Client: The target is a plasmid stabilization system protein from Pseudomonadota: MKVILLEPALHELTEARDYYLKQASARIAAAFVEQFESTAALILAHPKLGKPVSSRVRAMPISRFPYSVIYRITPDAIIVLAIAHQRRRPTYWVQRR

The starting minibinder is: MRSREERRRLRRALREFRRAQRMIERMVERYKENGEPIDASDYTRGLRLAMLAQAALEELEKQ

Predicted structure:
């Protein structure tokens, strides 16, 4: 089973990384990406661990950073719908499939 | 100003940065053309390579 990024989530991951490159350092930006990878691995190992946020969608916080992985589970993959900053509206991603 | 070793490190960093950029671009293009899913681990590998190259460039600029 794999973790798949929808294009909007891919852009959000990259935007968050770019934010930390600009506002902090390359080291902190790398740590953010590493924490996302750890979170994705945790979701893959325990898909139902994330908090339900709608009927098919779950959220898992990324440790040490104010972002959450918004995802749904399919038989073949974990589909990442968003990398949501925790200060945004909690459901801005609801139309993503 | 820069030693030969530093120049080699810079050239290597730039090559790896360009390679990472192309890998990322190809994943997005295949998604847009064919709907080919983007595997998160492949994408973050590209991001990590680009960031390592960026970090090396920043280190050289501080000198």
């Amino acid at each position: 089973m794999k973790v798949i990024l929808l294009e909007p989530a891919l852009h959000e991951l990259t935007e968050a990384r770019d934010y930390y490159l600009k506002q902090a350092s390359a080291r902190i930006a790398a740590a953010f990406v590493e924490q996302f990878e750890s979170t994705a691995a945790l979701i893959l190992a325990h898909p139902k661990l994330g908090k339900p946020v709608s009927s098919r969608v779950r959220a898992m916080p990324i440790s040490r950073f104010p972002y959450s992985v918004i995802y749904r589970i399919t038989p073949d993959a974990i589909i990442v719908l968003a990398i949501a900053h925790q200060r945004r509206r909690p459901t801005y991603w609801v139309q993503r499939r | 100003m820069r030693s030969r070793e530093e120049r080699r490190r810079l050239r290597r960093a730039l090559r790896e940065f360009r390679r990472a950029q192309r890998m990322i671009e190809r994943m997005v293009e295949r998604y847009k053309e064919n709907g080919e899913p983007i595997d998160a681990s492949d994408y973050t590998r590209g991001l990590r390579l680009a960031m390592l190259a960026q970090a090396a460039l920043e280190e050289l600029e501080k000198q």

Consultant: Every structure and binding outcome here comes from prediction, not measurement.

Client: Is predicted binding preserved, improved or reduced after changing the binder's Ile24 to Lys, Tyr31 to Ser and Asp39 to Thr?

Consultant: Reduced, so the start remains the running best. Thr39, in the loop, gains contact with target Ile4, but the first helix loses Tyr31's contact with target Glu7 and Val28's with target Leu10. Lys24 also sits near target Arg17, which may repel it.

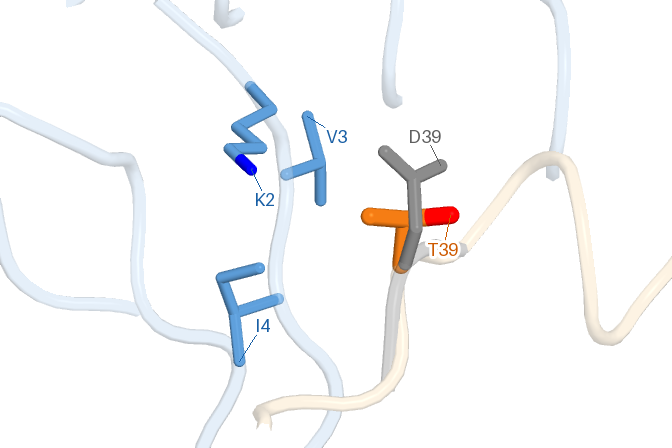
Asp39 to Thr beside target Lys2, Val3 and Ile4, with the old side chain gray, the new one orange and target residues blue. Dashes in these pictures mark polar contacts in a single prediction; only those that persist from model to model count as bonds in the text.

Client: Would you keep or drop Ala50 to Gln?

Consultant: Keep it; predicted binding improves. Ala50, in the second helix, has no stable partner. The longer glutamine reaches target Arg17 and forms a hydrogen bond, which likely explains the gain.

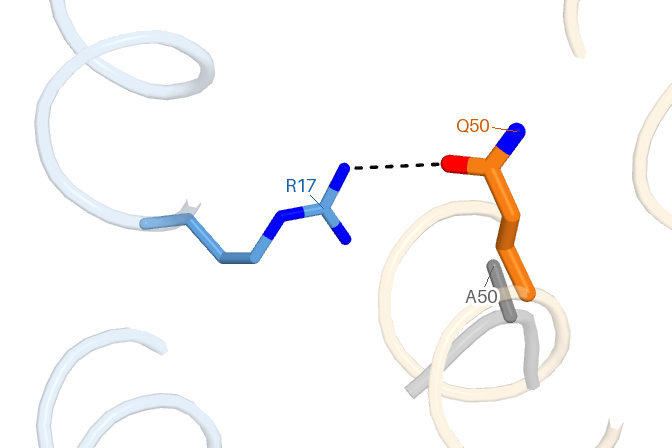
Ala50 to Gln beside target Arg17.

Client: Are Pro37 to Leu, Ile38 to Val and Tyr43 to Phe predicted to improve on the running best?

Consultant: No, a step backward. Both loop positions keep their contacts with target Ile4, Leu5 and Leu10. Phe43 still nestles among the target's leucines but lacks the hydroxyl that bonds to target Thr14. That loss cannot be separated from subtler effects in the loop.

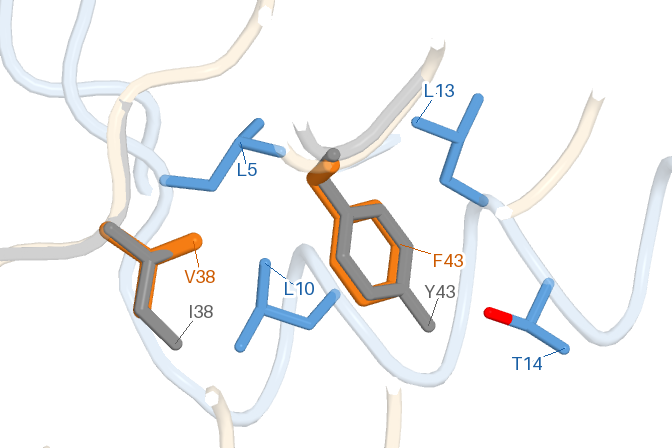
Tyr43 to Phe and Ile38 to Val, with target Leu5, Leu10, Leu13 and Thr14.

Client: How would binding shift if the binder took on Ile38 to Tyr, Ala40 to Leu and Leu47 to Asn?

Consultant: It would likely weaken sharply; no reliable bound arrangement emerges. Beforehand, Ile38 and Ala40 form backbone hydrogen bonds with Leu5 and Val3 in the target's strand, while Leu47 meets target Leu13. Extra bulk may disrupt that pairing, and polar asparagine may suit the hydrophobic surface poorly.

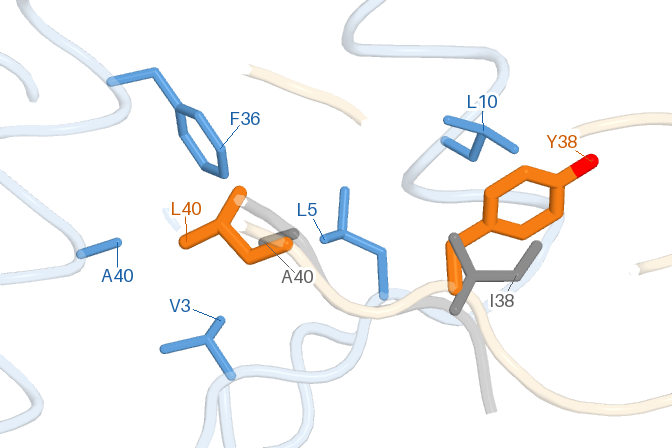
Ala40 to Leu and Ile38 to Tyr, with target Val3, Leu5, Leu10 and Phe36.

Client: How would Val28 to Ile, Lys32 to Arg and Glu58 to Gln change engagement with the target?

Consultant: They strengthen predicted engagement and carry forward. In the first helix, the larger Ile28 reaches target Leu10, which Val28 by now no longer holds. Arg32 turns a glancing contact with target Glu7 into a salt bridge. Either could help; position 58 has no stable partner before or after.

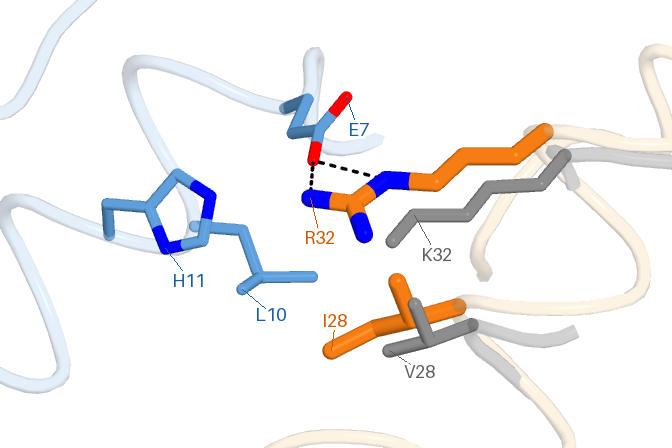
Val28 to Ile and Lys32 to Arg, with target Glu7, Leu10 and His11.

Client: Is predicted binding preserved, improved or reduced following Asp39 to Trp, Ala40 to Val and Arg48 to Tyr?

Consultant: Reduced. Trp39 leans on target Lys2, and Val40 retains alanine's contacts. Tyr48 hydrogen-bonds to target Glu37 but cannot form arginine's salt bridge with it, so the missing charge may outweigh the added packing.

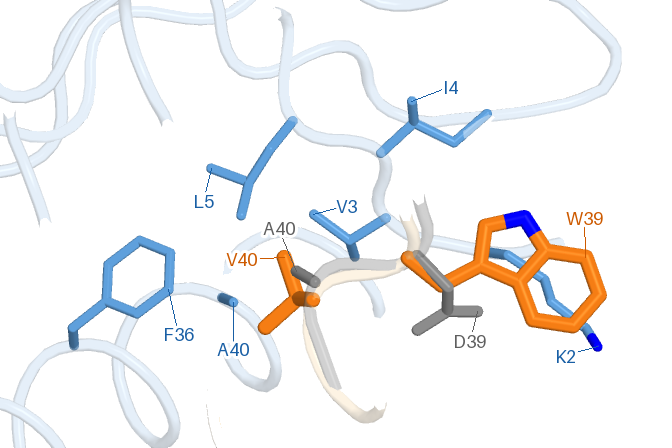
Ala40 to Val and Asp39 to Trp, with target Lys2, Val3, Leu5 and Phe36.

Client: Would you keep or drop Glu16 to Thr, Thr44 to Gly and Leu52 to Tyr?

Consultant: Keep them; predicted binding improves greatly. Unlike leucine, Tyr52 rests on target Ala30 and hydrogen-bonds to target Glu34. Gly44 gives up threonine's packing and its hydrogen bond to target Glu37, but may let the second helix settle closer: binder Arg45 gains a backbone hydrogen bond to that glutamate, and Leu47 reaches target Thr14 and Val33. Binder Ile28 and Met51 lose some packing, and position 16 stays off the interface. No single change can claim the gain.

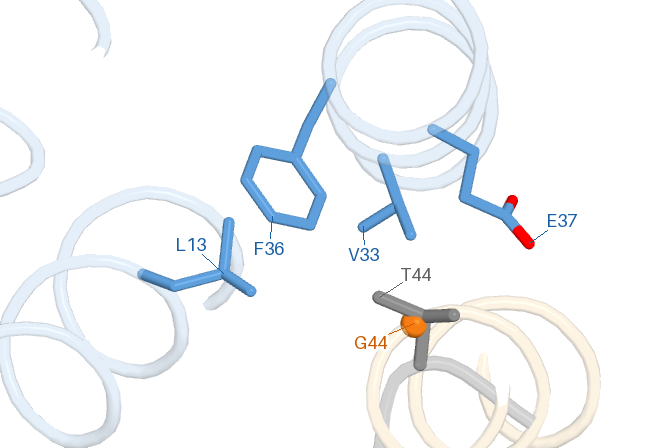
Thr44 to Gly, with target Leu13, Val33, Phe36 and Glu37.

Client: Are Asp39 to Thr, Gly44 to Ala and Gln58 to Glu predicted to beat the running best?

Consultant: No, roughly equal, so they are set aside. Ala44 fits against target Phe36 and Glu37, Glu58 bonds to target Ala26's backbone, and Thr39 only grazes the strand. Losses may offset the gains: Tyr43 leaves target Leu13, and Arg45 releases target Glu37.

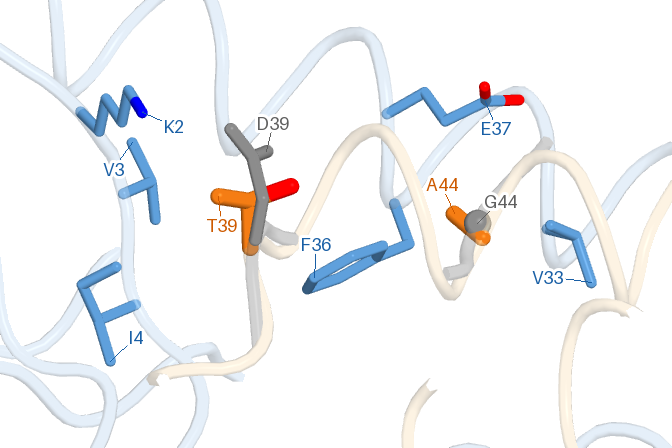
Asp39 to Thr and Gly44 to Ala, with target Lys2, Ile4, Phe36 and Glu37.

Client: How would binding shift with Ala40 to Pro, Arg48 to Val and Met51 to Trp?

Consultant: It would likely weaken greatly. With no trustworthy placement of the binder, the reasons are inferred. Proline lacks the backbone NH for pairing with target Val3, valine cannot form a salt bridge with target Glu37, and tryptophan may crowd methionine's niche beside target Ala29 and Ala30.

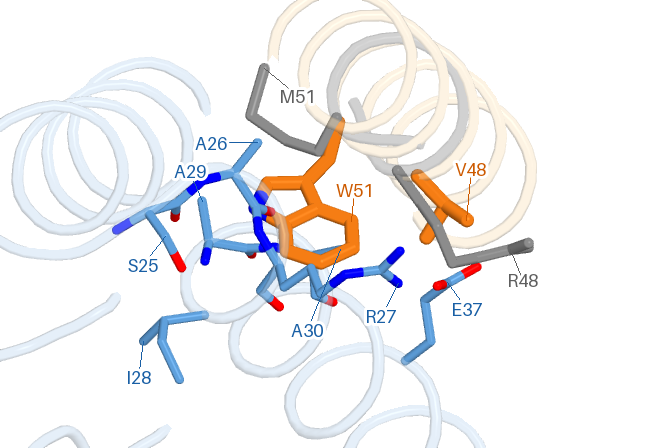
Met51 to Trp and Arg48 to Val, laid onto the earlier design's pose, with target Ala29, Ala30 and Glu37.

Client: How would Tyr31 to Phe, Arg48 to Met and Glu59 to Arg change engagement?

Consultant: They greatly weaken predicted engagement. Phe31 still touches target Glu7, but the second helix loses its salt bridges from Arg48 to target Glu37 and from Glu59 to target Arg27, along with some neighboring packing. Met48 still lies against the target, suggesting that packing alone cannot replace matched charges.

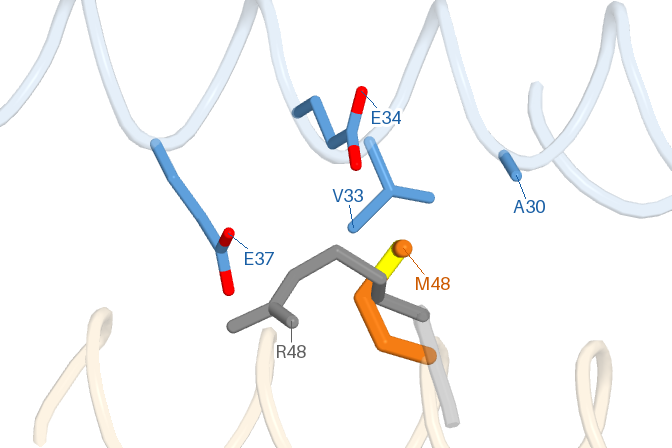
Arg48 to Met, with target Ala30, Val33, Glu34 and Glu37.

Client: Is predicted binding preserved, improved or reduced following Ser3 to Thr, Tyr43 to Phe and Gln54 to Leu?

Consultant: Preserved; the running best stands. Position 3 stays off the interface, and position 54 trades target Ala26 for Leu21. Phe43 loses the bond to target Thr14 but keeps target Leu5, Leu10 and Leu13, so the ring probably matters more than the hydroxyl, unless Leu54 compensates.

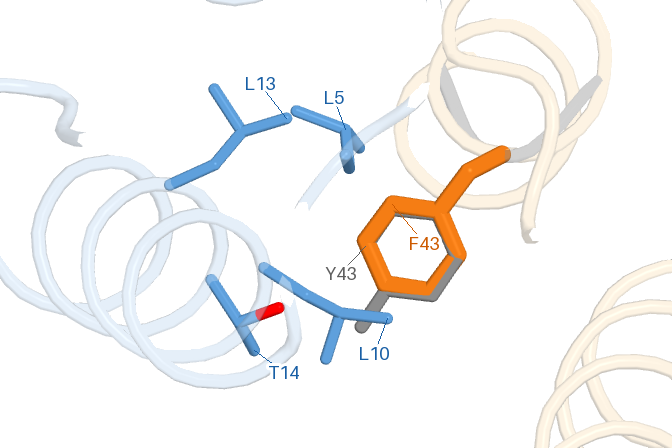
Tyr43 to Phe, with target Leu5, Leu10, Leu13 and Thr14.

Client: Would you keep or drop Asp39 to Gln, Gly44 to Tyr and Arg48 to Asn?

Consultant: Drop them; predicted binding suffers badly. Gln39 meets target Lys2, and Tyr44 presses against target Phe36 and Glu37, but the short, neutral Asn48 forfeits the salt bridge. Binder Arg45, Met51 and Tyr52 also lose contacts, perhaps because the new ring props the helix away.

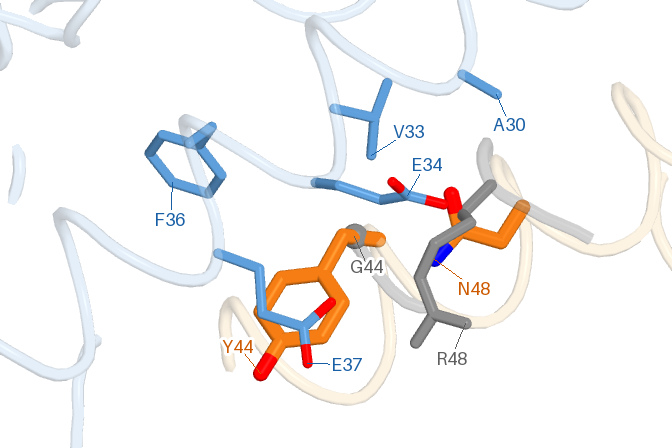
Arg48 to Asn and Gly44 to Tyr, with target Val33, Phe36 and Glu37.

Client: Are Ala40 to Met, Gly44 to Met and Ala55 to Val a predicted improvement?

Consultant: No, a large step backward. Met40 keeps the strand pairing and both methionines touch target Phe36, yet Arg45 loses target Glu37, and Leu47 loses target Thr14 and Val33. Position 55 remains peripheral. Crowding at 40 or 44 is a plausible cause.

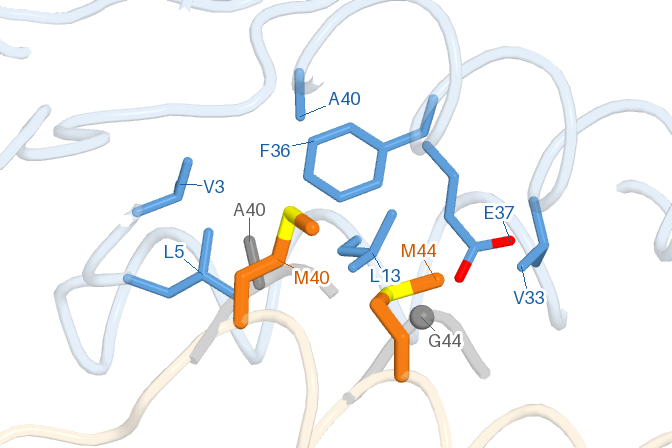
Ala40 to Met and Gly44 to Met, with target Val3, Leu5, Val33 and Phe36.

Client: How would binding shift with Gln54 to Ala?

Consultant: It would probably not shift, so glutamine stays. The shorter side chain only brushes target Ala26, but the binder's neighboring Ala55 takes up that contact, which may compensate.

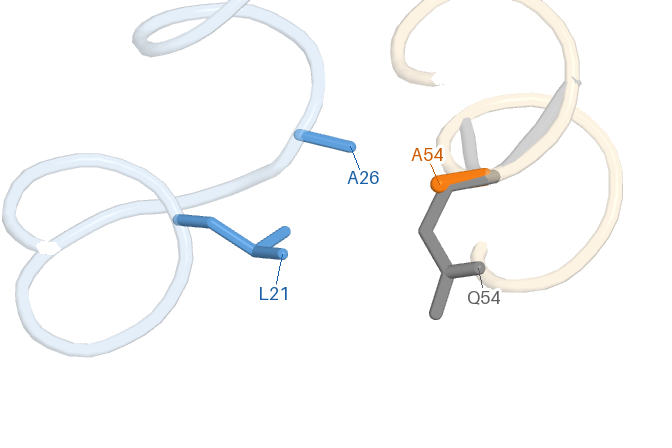
Gln54 to Ala, with target Leu21 and Ala26.

Client: How would Tyr31 to Phe, Arg32 to Thr and Ala55 to Lys change engagement?

Consultant: They weaken predicted engagement. Phe31 stays against target Glu7, but Thr32 loses the salt bridge to it. Lys55 lies against target Arg27, bringing positive charges together. Either effect could hurt.

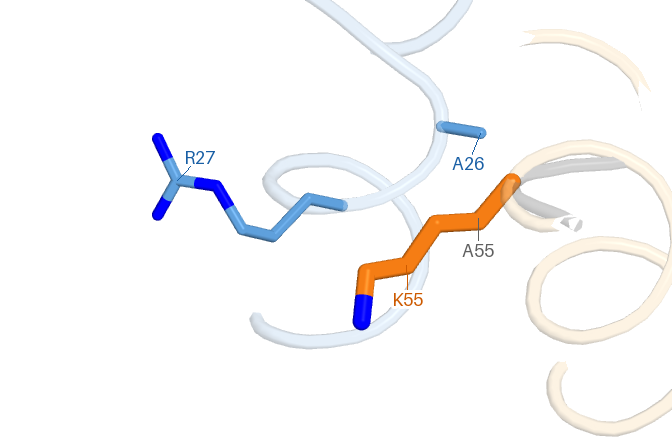
Ala55 to Lys, with target Ala26 and Arg27.

Client: Is predicted binding preserved, improved or reduced by Asp39 to Thr alone?

Consultant: Preserved, so aspartate stays. It only skims the target's strand, and threonine's firmer contact with target Lys2 appears to add little.

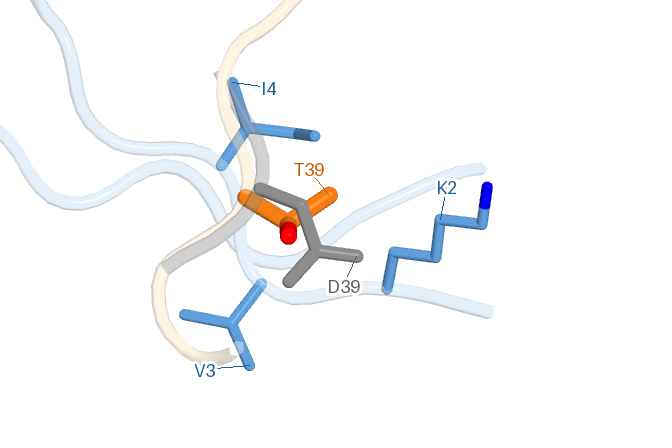
Asp39 to Thr, with target Lys2, Val3 and Ile4.

Client: Would you keep or drop Arg2 to Lys, Tyr52 to Leu and Gln54 to Leu?

Consultant: Either way; predicted binding doesn't shift, and the running best stands. Position 2 has no partner. Leu52 keeps target Ala30 without the bond to target Glu34, and Leu47 loses target Thr14. In possible compensation, Leu54 adds target Leu21 and Tyr31 hydrogen-bonds to target Glu7.

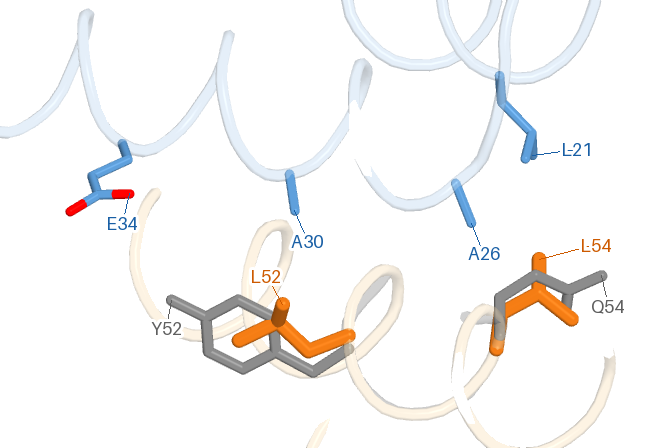
Gln54 to Leu and Tyr52 to Leu, with target Leu21, Ala26, Ala30 and Glu34.

Client: Which design is best overall?

Consultant: The one from step seven, with a confidently modelled interface and far better predicted binding than the start. It carries Glu16 to Thr, Val28 to Ile, Lys32 to Arg, Thr44 to Gly, Ala50 to Gln, Leu52 to Tyr and Glu58 to Gln: MRSREERRRLRRALRTFRRAQRMIERMIERYRENGEPIDASDYGRGLRLQMYAQAALQELEKQ

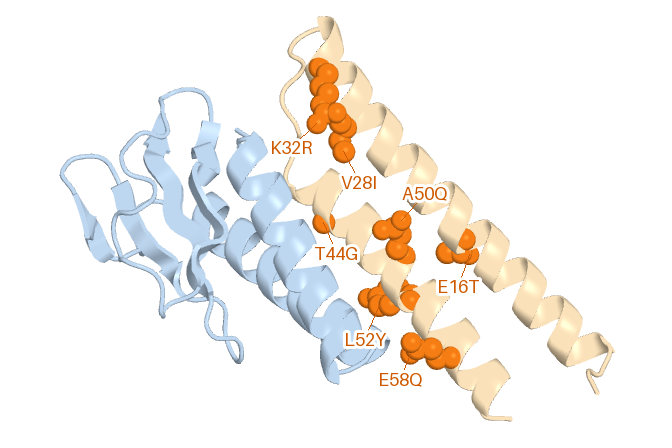
The final complex, with the target pale blue, the binder pale orange and side chains that differ from the start as orange spheres.

Client: What does this target want from a binder?

Consultant: The predictions favor a loop whose Ile38 and Ala40 pair with the target's strand through their backbones, then a helix with glycine or alanine at 44. An aromatic ring at 43, with Leu47 and Met51, covers the target's hydrophobic surface. Around that core, Gln50 hydrogen-bonds to target Arg17, the only gain shown by a lone change. Binder Arg32, Arg48 and Glu59 complement target Glu7, Glu37 and Arg27, respectively. Binder positions 39, 52 and 54 tolerate some variety.

The predictions argue against bulk at 40 or 44, proline at 40, removing those salt bridges, and placing positive charges near target Arg17 or Arg27. Each of these cautions is inferred from changes made in groups.